The target was a HepT-like ribonuclease domain-containing protein from Rhodocyclales.

Target sequence: MTENLRIIHKKLGYLARMQTDLQHSIGKMASPLRKIQLGDIAGMTPDERETVSAFTTRFATYQEQIGKTMRSIAIEEESATTPFGAILALMEKLGILDSGEKWKELRELRNLVSHEYEDDPDELFQVLNKLVENAPYLTAIHERIQDFVTQAYPAAS

Starting minibinder: RYRARRLTEEDAEEGFRLVKRHLGFDREQVLGLIALEDEDKESYAFIVVVREDDMTLIFIIFVDEDGEVRLALVDEDELFEFAERNGIELRRR

In silico complex, binder last:
């Protein structure tokens, strides 16, 4: 087993834990999202603020690790390792991604939350809600990566 | 069984050449370079830290006895696990 294959399998382990943690955060988002939607930022509890922070961090970390795993697959396929757009194109060809454009859109959305638009609850709600709605898209990519790795890189034993 | 060795000018030029040829990064993007040698074979490797936009990436470039190149993209923990398996001392930063 190459060192890169060892790393791909280790990254799949990270992704499984990250998926679990992200789903936990999503399950807690209903109350803070409702308060943000109503413009009631002052009514958010410290626990609710922590929930929003954990959700955005977990979403970003999960997406970033998926991206790194896709680059490791490109390496194993002996394809271009840079720029990242070439990696996205390869993942579409391999059936791992439906659309590299949607991947980029989600990355841009999560970056907007990192800037903390505290003075615009309507925009904050729209961004957070779209991230929650699109978390299954990341999960689907993760699952296709697992399927691809299982079929393309069977364990030697 | 890789061991770190002192980075000579020749090692540095070889490392930059491999980075450009196999990873596609210019030498100005290289933030760090460690030369490794296999104690028992004419195999060698480089640990390479590069900047791509706002990200820092760590690669290991392996060159076997026949000159065939293999690559791995690692995170910091994966790098230190690799180093530990090989008895290589690395400083955390």
């Amino acid at each position: 087993m190459t060192e890169n294959l060892r790393i791909i399998h280790k990254k799949l382990g990270y992704l499984a834990r990250m998926q679990t943690d992200l789903q936990h955060s999503i399950g807690k988002m209903a109350s803070p999202l409702r308060k943000i939607q109503l413009g009631d930022i002052a009514g958010m509890t410290p626990d609710e603020r922590e929930t929003v922070s954990a959700f955005t961090t977990r979403f970003a970390t999960y997406q970033e690790q998926i991206g790194k795993t896709m680059r490791s697959i490109a390496i194993e396929e002996e394809s271009a390792t840079t720029p990242f757009g070439a990696i996205l194109a390869l993942m579409e060809k391999l059936g791992i991604l439906d659309s590299g454009e949607k991947w980029k859109e989600l990355r841009e959305l999560r970056n907007l939350v990192s800037h903390e638009y505290e003075d615009d609850p309507d925009e904050l709600f729209q961004v957070l809600n779209k991230l929650v709605e699109n978390a299954p898209y990341l999960t689907a990519i993760h699952e296709r990566i697992q399927d691809f790795v299982t079929q393309a890189y069977p364990a030697a034993s | 069984r890789y061991r770190a060795r002192r980075l000579t000018e020749e090692d540095a030029e070889e490392g930059f050449r491999l980075v450009k040829r196999h990873l596609g990064f210019d030498r100005e993007q290289v933030l760090g370079l460690i030369a490794l040698e296999d104690e028992d074979k004419e195999s060698y490797a480089f640990i390479v830290v590069v900047r791509e936009d706002d990200m820092t990436l760590i690669f290991i470039i392996f060159v076997d006895e026949d000159g065939e190149v293999r690559l791995a993209l690692v995170d910091e923990d994966e790098l230190f696990e690799f180093a530990e398996r090989n008895g290589i001392e690395l400083r955390r930063r």

Every structure and every effect on binding described here was computed, and none was measured.

## Candidate 1: position 44

When it came to arginine in place of Tyr44, on the binder's second strand, predicted binding got better. Neither residue held a steady contact with the target. Elsewhere, the binder's Leu57 settled against the target's Arg71, while its Glu78 stopped packing against the target's Lys10, so any benefit was probably indirect. This design became the template, the best so far and the basis for further swaps.

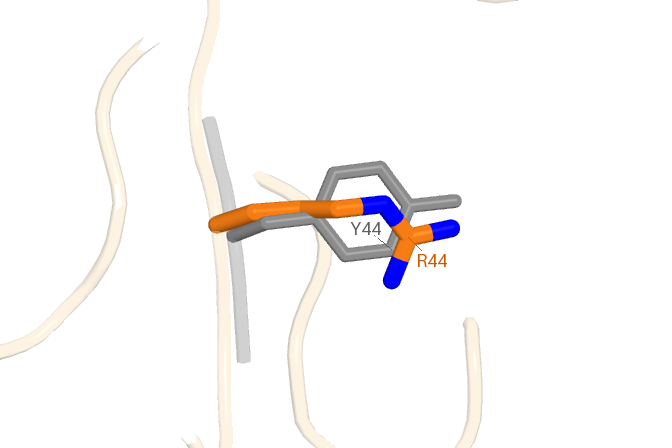
Arginine in place of Tyr44, with the old side chain gray and the new one orange; target residues, blue in these close-ups, are too distant to appear. The close-ups each come from a single predicted structure, whose polar contacts are dashed; the text goes by what most predictions agree on, which may be fewer bonds.

## Candidate 2: positions 59, 72, 78 and 82

The predicted effect of methionine in place of Phe59, proline in place of both Ala72 and Glu78, and tyrosine in place of Phe82 was much weaker binding. No reliable pose emerged. In the template, Phe59 had rested on the target's Arg71 and Ile75, Ala72 on its Glu3 and Asn4, and Glu78 had formed a salt bridge with its Lys11. Proline lacks a backbone NH and may have disturbed the binder's fourth strand and second helix, though no swap was tested alone.

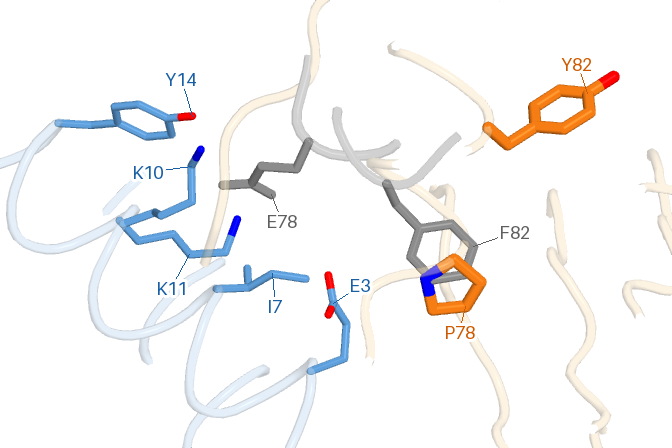
Proline in place of Glu78 and tyrosine in place of Phe82, laid onto the template's pose near the target's Glu3, Ile7, Lys10, Lys11 and Tyr14.

## Candidate 3: position 75

What tryptophan in place of Asp75 did to predicted binding was weaken it sharply. The model could not place this binder with confidence. The aspartate, in a binder loop, had only grazed the target's Lys11, Tyr14, Gln65 and Lys68. Its negative charge may have suited the two lysines, or it may have helped shape the loop.

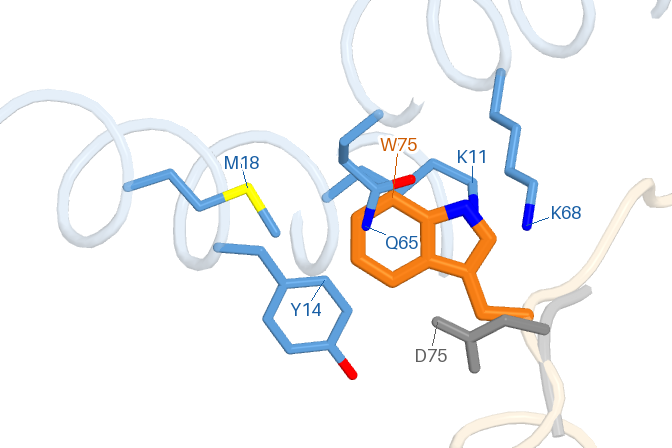
Tryptophan in place of Asp75, laid onto the template's pose near the target's Lys11, Tyr14, Gln65 and Lys68.

## Candidate 4: positions 71 to 74

With lysine in place of Leu71, leucine in place of Ala72, glutamate in place of Leu73 and alanine in place of Val74, the binder was expected to fall far behind the template. Along this fourth strand, Glu73 made new salt bridges with the target's Lys11 and Arg71, but the binder's Glu78 lost its own bridge to Lys11. Ala74 gave up valine's hold on the target's Ile7, and Leu72 shifted from the target's Asn4 toward Ile7. The new charge pairs apparently could not make up for the disturbed fit.

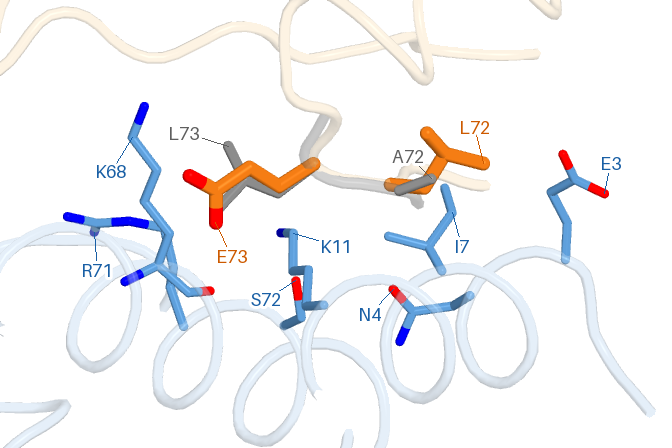
Glutamate in place of Leu73 and leucine in place of Ala72, with the target's Glu3, Asn4, Ile7, Lys11 and Arg71.

## Candidate 5: positions 52, 75, 78 and 85

The variant with arginine in place of Glu52, glutamine in place of Asp75, alanine in place of Glu78 and methionine in place of Arg85 had far lower predicted affinity than the template. Glu52, Glu78 and Arg85 had paired with the target's Arg71, Lys11 and Glu3, respectively. All three salt bridges vanished, and the binder moved to a different pose, with Arg52 against the target's His24 and Gly27. Those charges may together have held it in position.

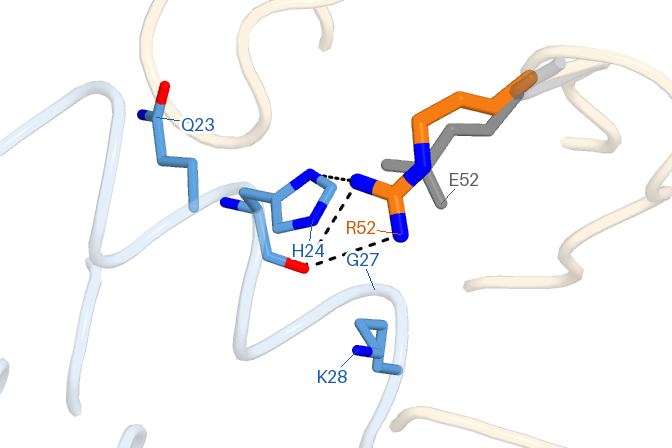
Arginine in place of Glu52, with the old binder laid onto the new pose near the target's His24 and Gly27.

## Candidate 6: positions 35, 44 and 72

When it came to leucine in place of Ala35, tyrosine back in place of Arg44 and valine in place of Ala72, modelled binding got much worse. There was no dependable pose. Of the three strand residues, only Ala72 had steadily touched the target, at Glu3 and Asn4. A branched valine might have crowded that spot, but the other swaps could also have contributed.

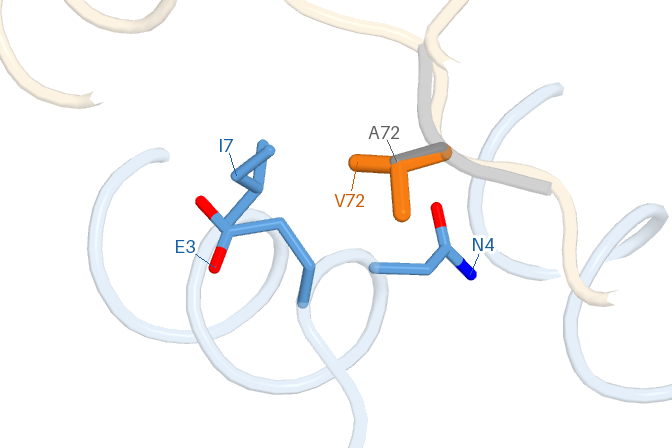
Valine in place of Ala72, laid onto the template's pose near the target's Glu3, Asn4 and Ile7.

## Candidate 7: positions 24, 71, 72 and 78

The expected effect of leucine in place of Gly24, isoleucine in place of Leu71, proline in place of Ala72 and methionine in place of Glu78 was a steep drop in binding. The complex was too uncertain to interpret. The swaps removed a flexible loop glycine near the target's Thr82, put proline into a contacting strand and took away the charge facing the target's Lys11. Any of these could have mattered.

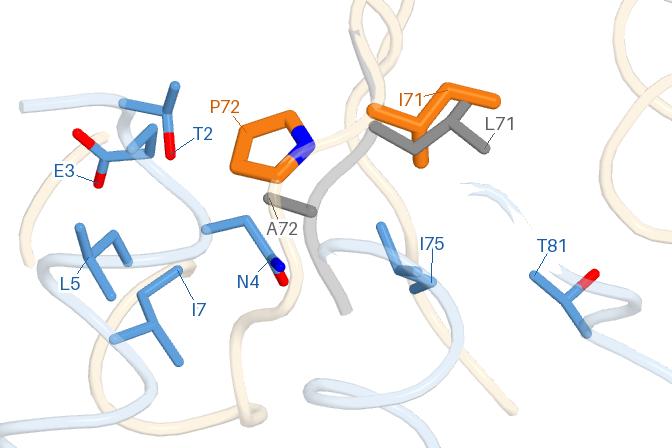
Proline in place of Ala72 and isoleucine in place of Leu71, laid onto the template's pose near the target's Glu3, Asn4 and Ile75.

## Candidate 8: positions 25, 52, 73 and 85

Tyrosine in place of Phe25, histidine in place of both Glu52 and Arg85, and tryptophan in place of Leu73 greatly weakened predicted binding. No convincing arrangement was found. Mostly neutral histidines would poorly replace the salt bridges to the target's Arg71 and Glu3, and tryptophan may have been too bulky where leucine had met its Lys68 and Arg71.

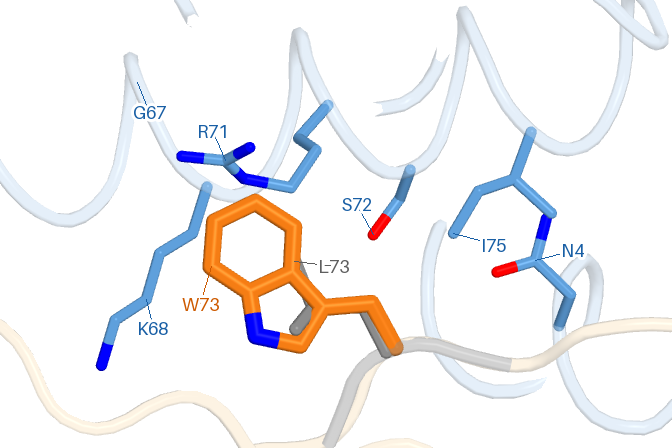
Tryptophan in place of Leu73, laid onto the template's pose near the target's Lys68, Arg71 and Ser72.

## Candidate 9: position 59

As long as tryptophan stood in place of Phe59, the binder was predicted to trail the template badly. On the third strand, the larger ring kept the contacts with the target's Arg71 and Ile75 and also reached its Thr81. However, the binder's Leu23 and Glu52 lost their hydrogen bonds to the target's Thr81 and Thr82, and the binder's Leu57 left the target's Arg71. The extra bulk seemed to cost the neighbors their fit.

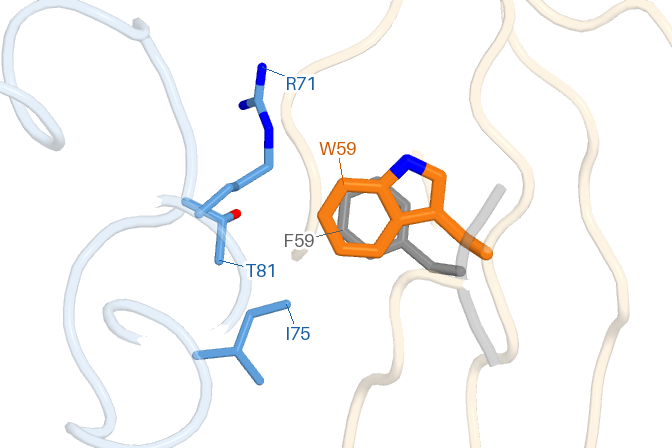
Tryptophan in place of Phe59, with the target's Arg71, Ile75 and Thr81.

## Candidate 10: positions 71, 78 and 81

For tyrosine in place of Leu71, phenylalanine in place of Glu78 and tryptophan in place of Glu81, computed affinity was far below the template's. The pose changed, and none of the new rings found a steady partner. Leu71 had lain against the target's Ile75, while the glutamates, on the binder's second helix, had paired with the target's Lys11 and Lys10. Aromatic surface was probably a poor substitute for those charges.

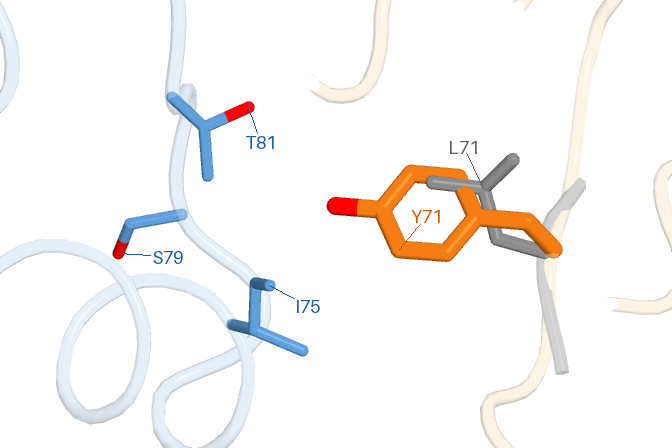
Tyrosine in place of Leu71, with the old binder laid onto the new pose near the target's Ile75, Ser79 and Thr81.

## Candidate 11: position 75

When it came to threonine in place of Asp75, predicted binding got far worse. The pose could not be established. Since modest threonine fared as badly as tryptophan, size alone was an unlikely explanation. Both removed a carboxylate near the target's Lys11 and Lys68, although the aspartate's faint contacts did not settle why it mattered.

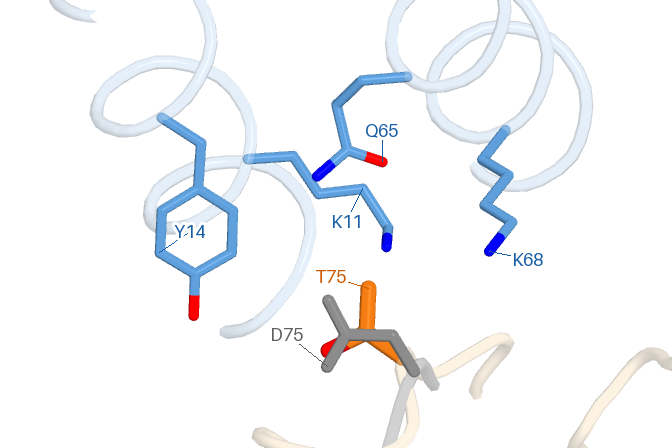
Threonine in place of Asp75, laid onto the template's pose near the target's Lys11, Tyr14, Gln65 and Lys68.

## Candidate 12: positions 70, 73 and 81

The computed effect of phenylalanine in place of Arg70, glycine in place of Leu73 and glutamine in place of Glu81 was much weaker binding. No trustworthy pose resulted. Arg70 had leaned on the target's Thr2, and Leu73 on its Lys68 and Arg71. Glycine may have loosened the binder's strand, while neutral glutamine could not keep the salt bridge to the target's Lys10.

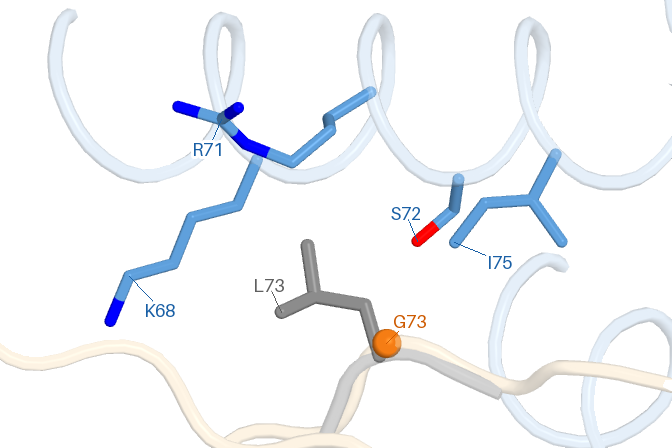
Glycine in place of Leu73, laid onto the template's pose near the target's Lys68, Arg71, Ser72 and Ile75.

## Candidate 13: position 23

What glutamine in place of Leu23 did to predicted binding was leave it about as it was. The leucine, on the first helix, had met the target's Thr81 through packing and a backbone hydrogen bond. Glutamine hydrogen-bonded to the target's Arg71 and Thr81 and touched its Ile75, but the binder's Phe25 and Glu52 lost contacts with the target's Thr82. Gains and losses seemed to cancel, and the swap was not kept.

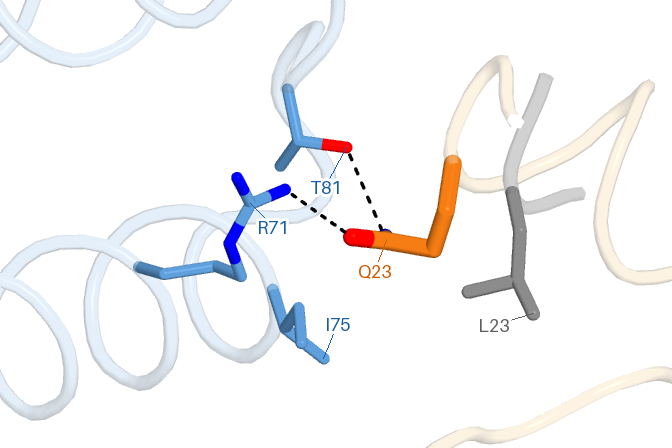
Glutamine in place of Leu23, with the target's Arg71, Ile75 and Thr81.

## Candidate 14: positions 22, 73 and 82

With lysine in place of His22, alanine in place of Leu73 and tryptophan in place of Phe82, the binder was expected to outbind the template. Ala73 gave up leucine's packing on the target's Lys68 and Arg71 but gained a backbone hydrogen bond to its Asn4, perhaps because the strand could lie closer. On the second helix, Trp82 rested against the target's Glu3, which phenylalanine had only brushed. Lys22, like the histidine, scarcely reached the target's Thr81. The credit could not be divided, and all three swaps entered the template.

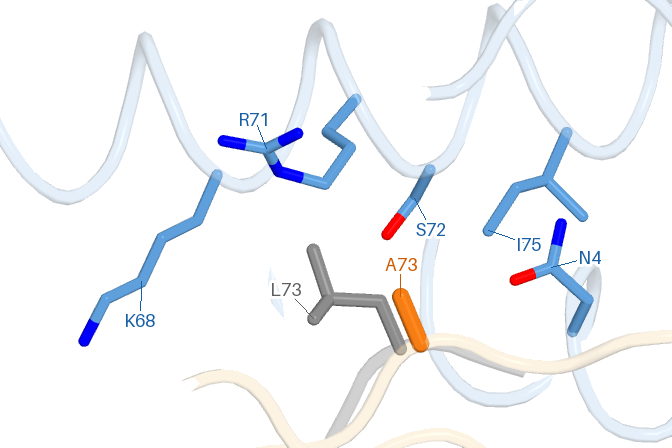
Alanine in place of Leu73, with the target's Asn4, Lys68 and Arg71.

## Candidate 15: position 6

The variant with glutamate in place of the binder's Arg6 had a predicted affinity similar to the template's. Neither side chain at this loop position steadily touched the target, which probably explained why reversing the charge mattered so little. The template kept its arginine.

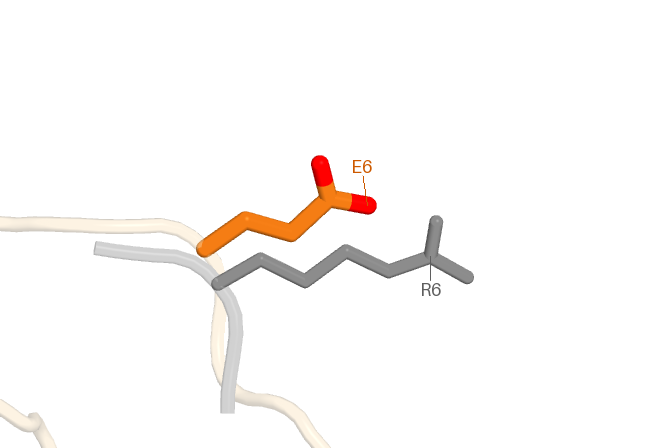
Glutamate in place of the binder's Arg6, with no target residue near enough to draw.

## Candidate 16: positions 70, 71, 73 and 81

When it came to serine in place of Arg70, valine in place of Leu71, glutamate in place of Ala73 and isoleucine in place of Glu81, modelled binding got much worse. The binder's placement was unresolved. Isoleucine could not form the salt bridge with the target's Lys10, and glutamate may have disturbed the strand where Ala73 had bonded to the target's Asn4.

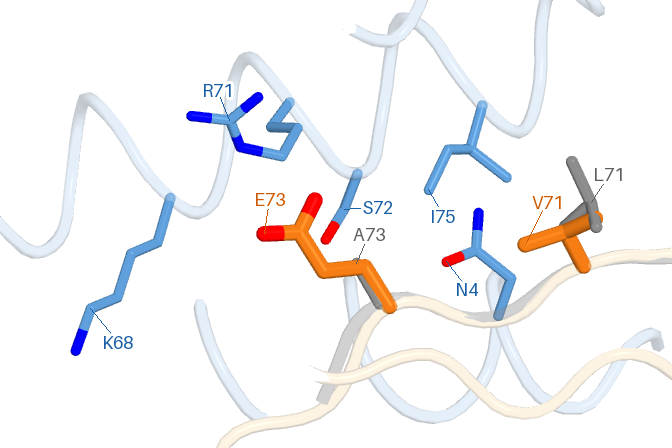
Glutamate in place of Ala73 and valine in place of Leu71, laid onto the template's pose near the target's Asn4, Lys68, Arg71 and Ile75.

## Candidate 17: positions 4, 5, 70 and 71

The predicted effect of leucine in place of Ala4, lysine in place of both Arg5 and Arg70, and asparagine in place of Leu71 was stronger binding. The two loop positions, 4 and 5, stayed clear of the target. Lys70 touched the target's Thr2 more lightly than arginine had, and Asn71, like the leucine, only skimmed its Asn4 and Ile75. The binder's Phe59 gained contact with the target's Thr81, while its Leu23 lost a hydrogen bond there. These shifts did not clearly explain the gain. All four swaps were carried forward.

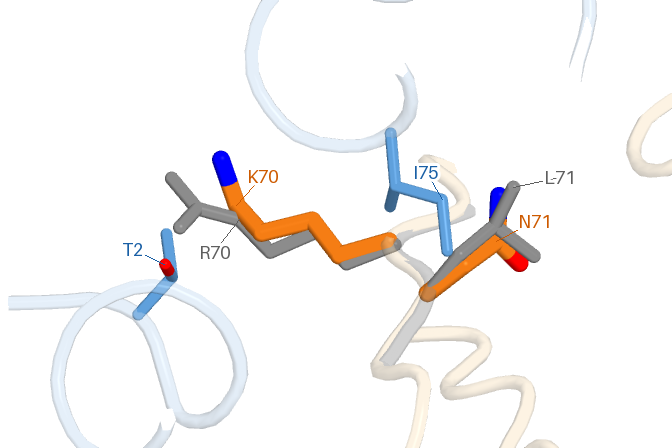
Asparagine in place of Leu71 and lysine in place of Arg70, with the target's Thr2 and Ile75.

## Candidate 18: positions 25, 62 and 81

Leucine in place of both Phe25 and Phe62, together with aspartate in place of Glu81, weakened predicted binding. Leu25 still met the target's Thr82, and Asp81 still paired with its Lys10. However, Leu62 on the third strand lost the ring's contact with the target's Glu3, and the binder's Ala72 lost that contact too. The binder's Glu52 also gave up its hydrogen bond to the target's Thr82. Thinner packing may have been responsible, and the template stayed unchanged.

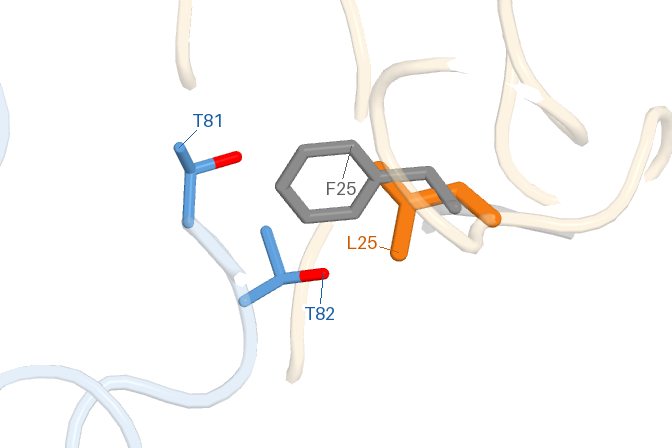
Leucine in place of Phe25, with the target's Thr81 and Thr82.

## The resulting design

Candidate 17 was the best overall, with a confidently modelled interface and far better predicted binding than the start. It carried Leu4, Lys5, Lys22, Arg44, Lys70, Asn71, Ala73 and Trp82.

Final sequence: RYRLKRLTEEDAEEGFRLVKRKLGFDREQVLGLIALEDEDKESRAFIVVVREDDMTLIFIIFVDEDGEVKNAAVDEDELFEWAERNGIELRRR

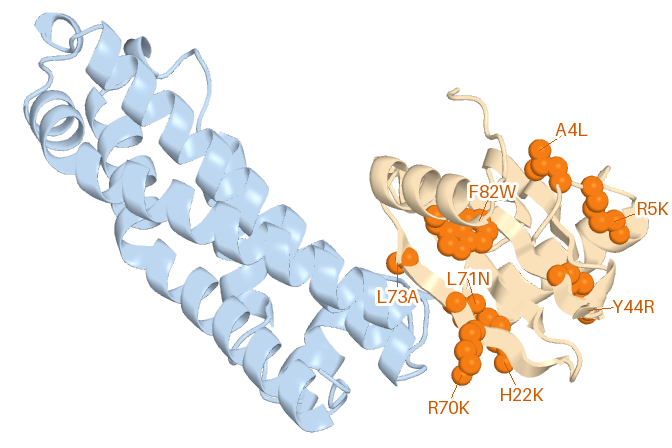
The final complex, with the target pale blue, the binder pale orange and the side chains that differ from the start as orange spheres.

## What the target wanted

The predictions favored complementary charges: the binder's Glu52 against the target's Arg71, Glu78 against its Lys11 and Tyr14, Glu81 against its Lys10, and Arg85 against its Glu3. These binder positions were only changed in groups, so their individual worth remained uncertain. Single swaps gave firmer support for keeping the binder's Asp75, despite its light contacts.

They also favored closely fitted packing. The binder's Phe59 covered the target's Arg71, Ile75 and Thr81, helped by Leu57 at Arg71, and the binder's Phe25 met the target's Thr82. The binder's aromatic Phe62 and Trp82 lay against the target's Glu3. On the fourth strand, small alanines at 72 and 73 sat by the target's Glu3 and Asn4, with Val74 on its Ile7.

The predictions argued against tryptophan at binder position 59 and against tryptophan or threonine at 75. More tentatively, they argued against proline or glycine in the contacting strand, larger side chains at 72, and trading the salt bridges for hydrophobic bulk.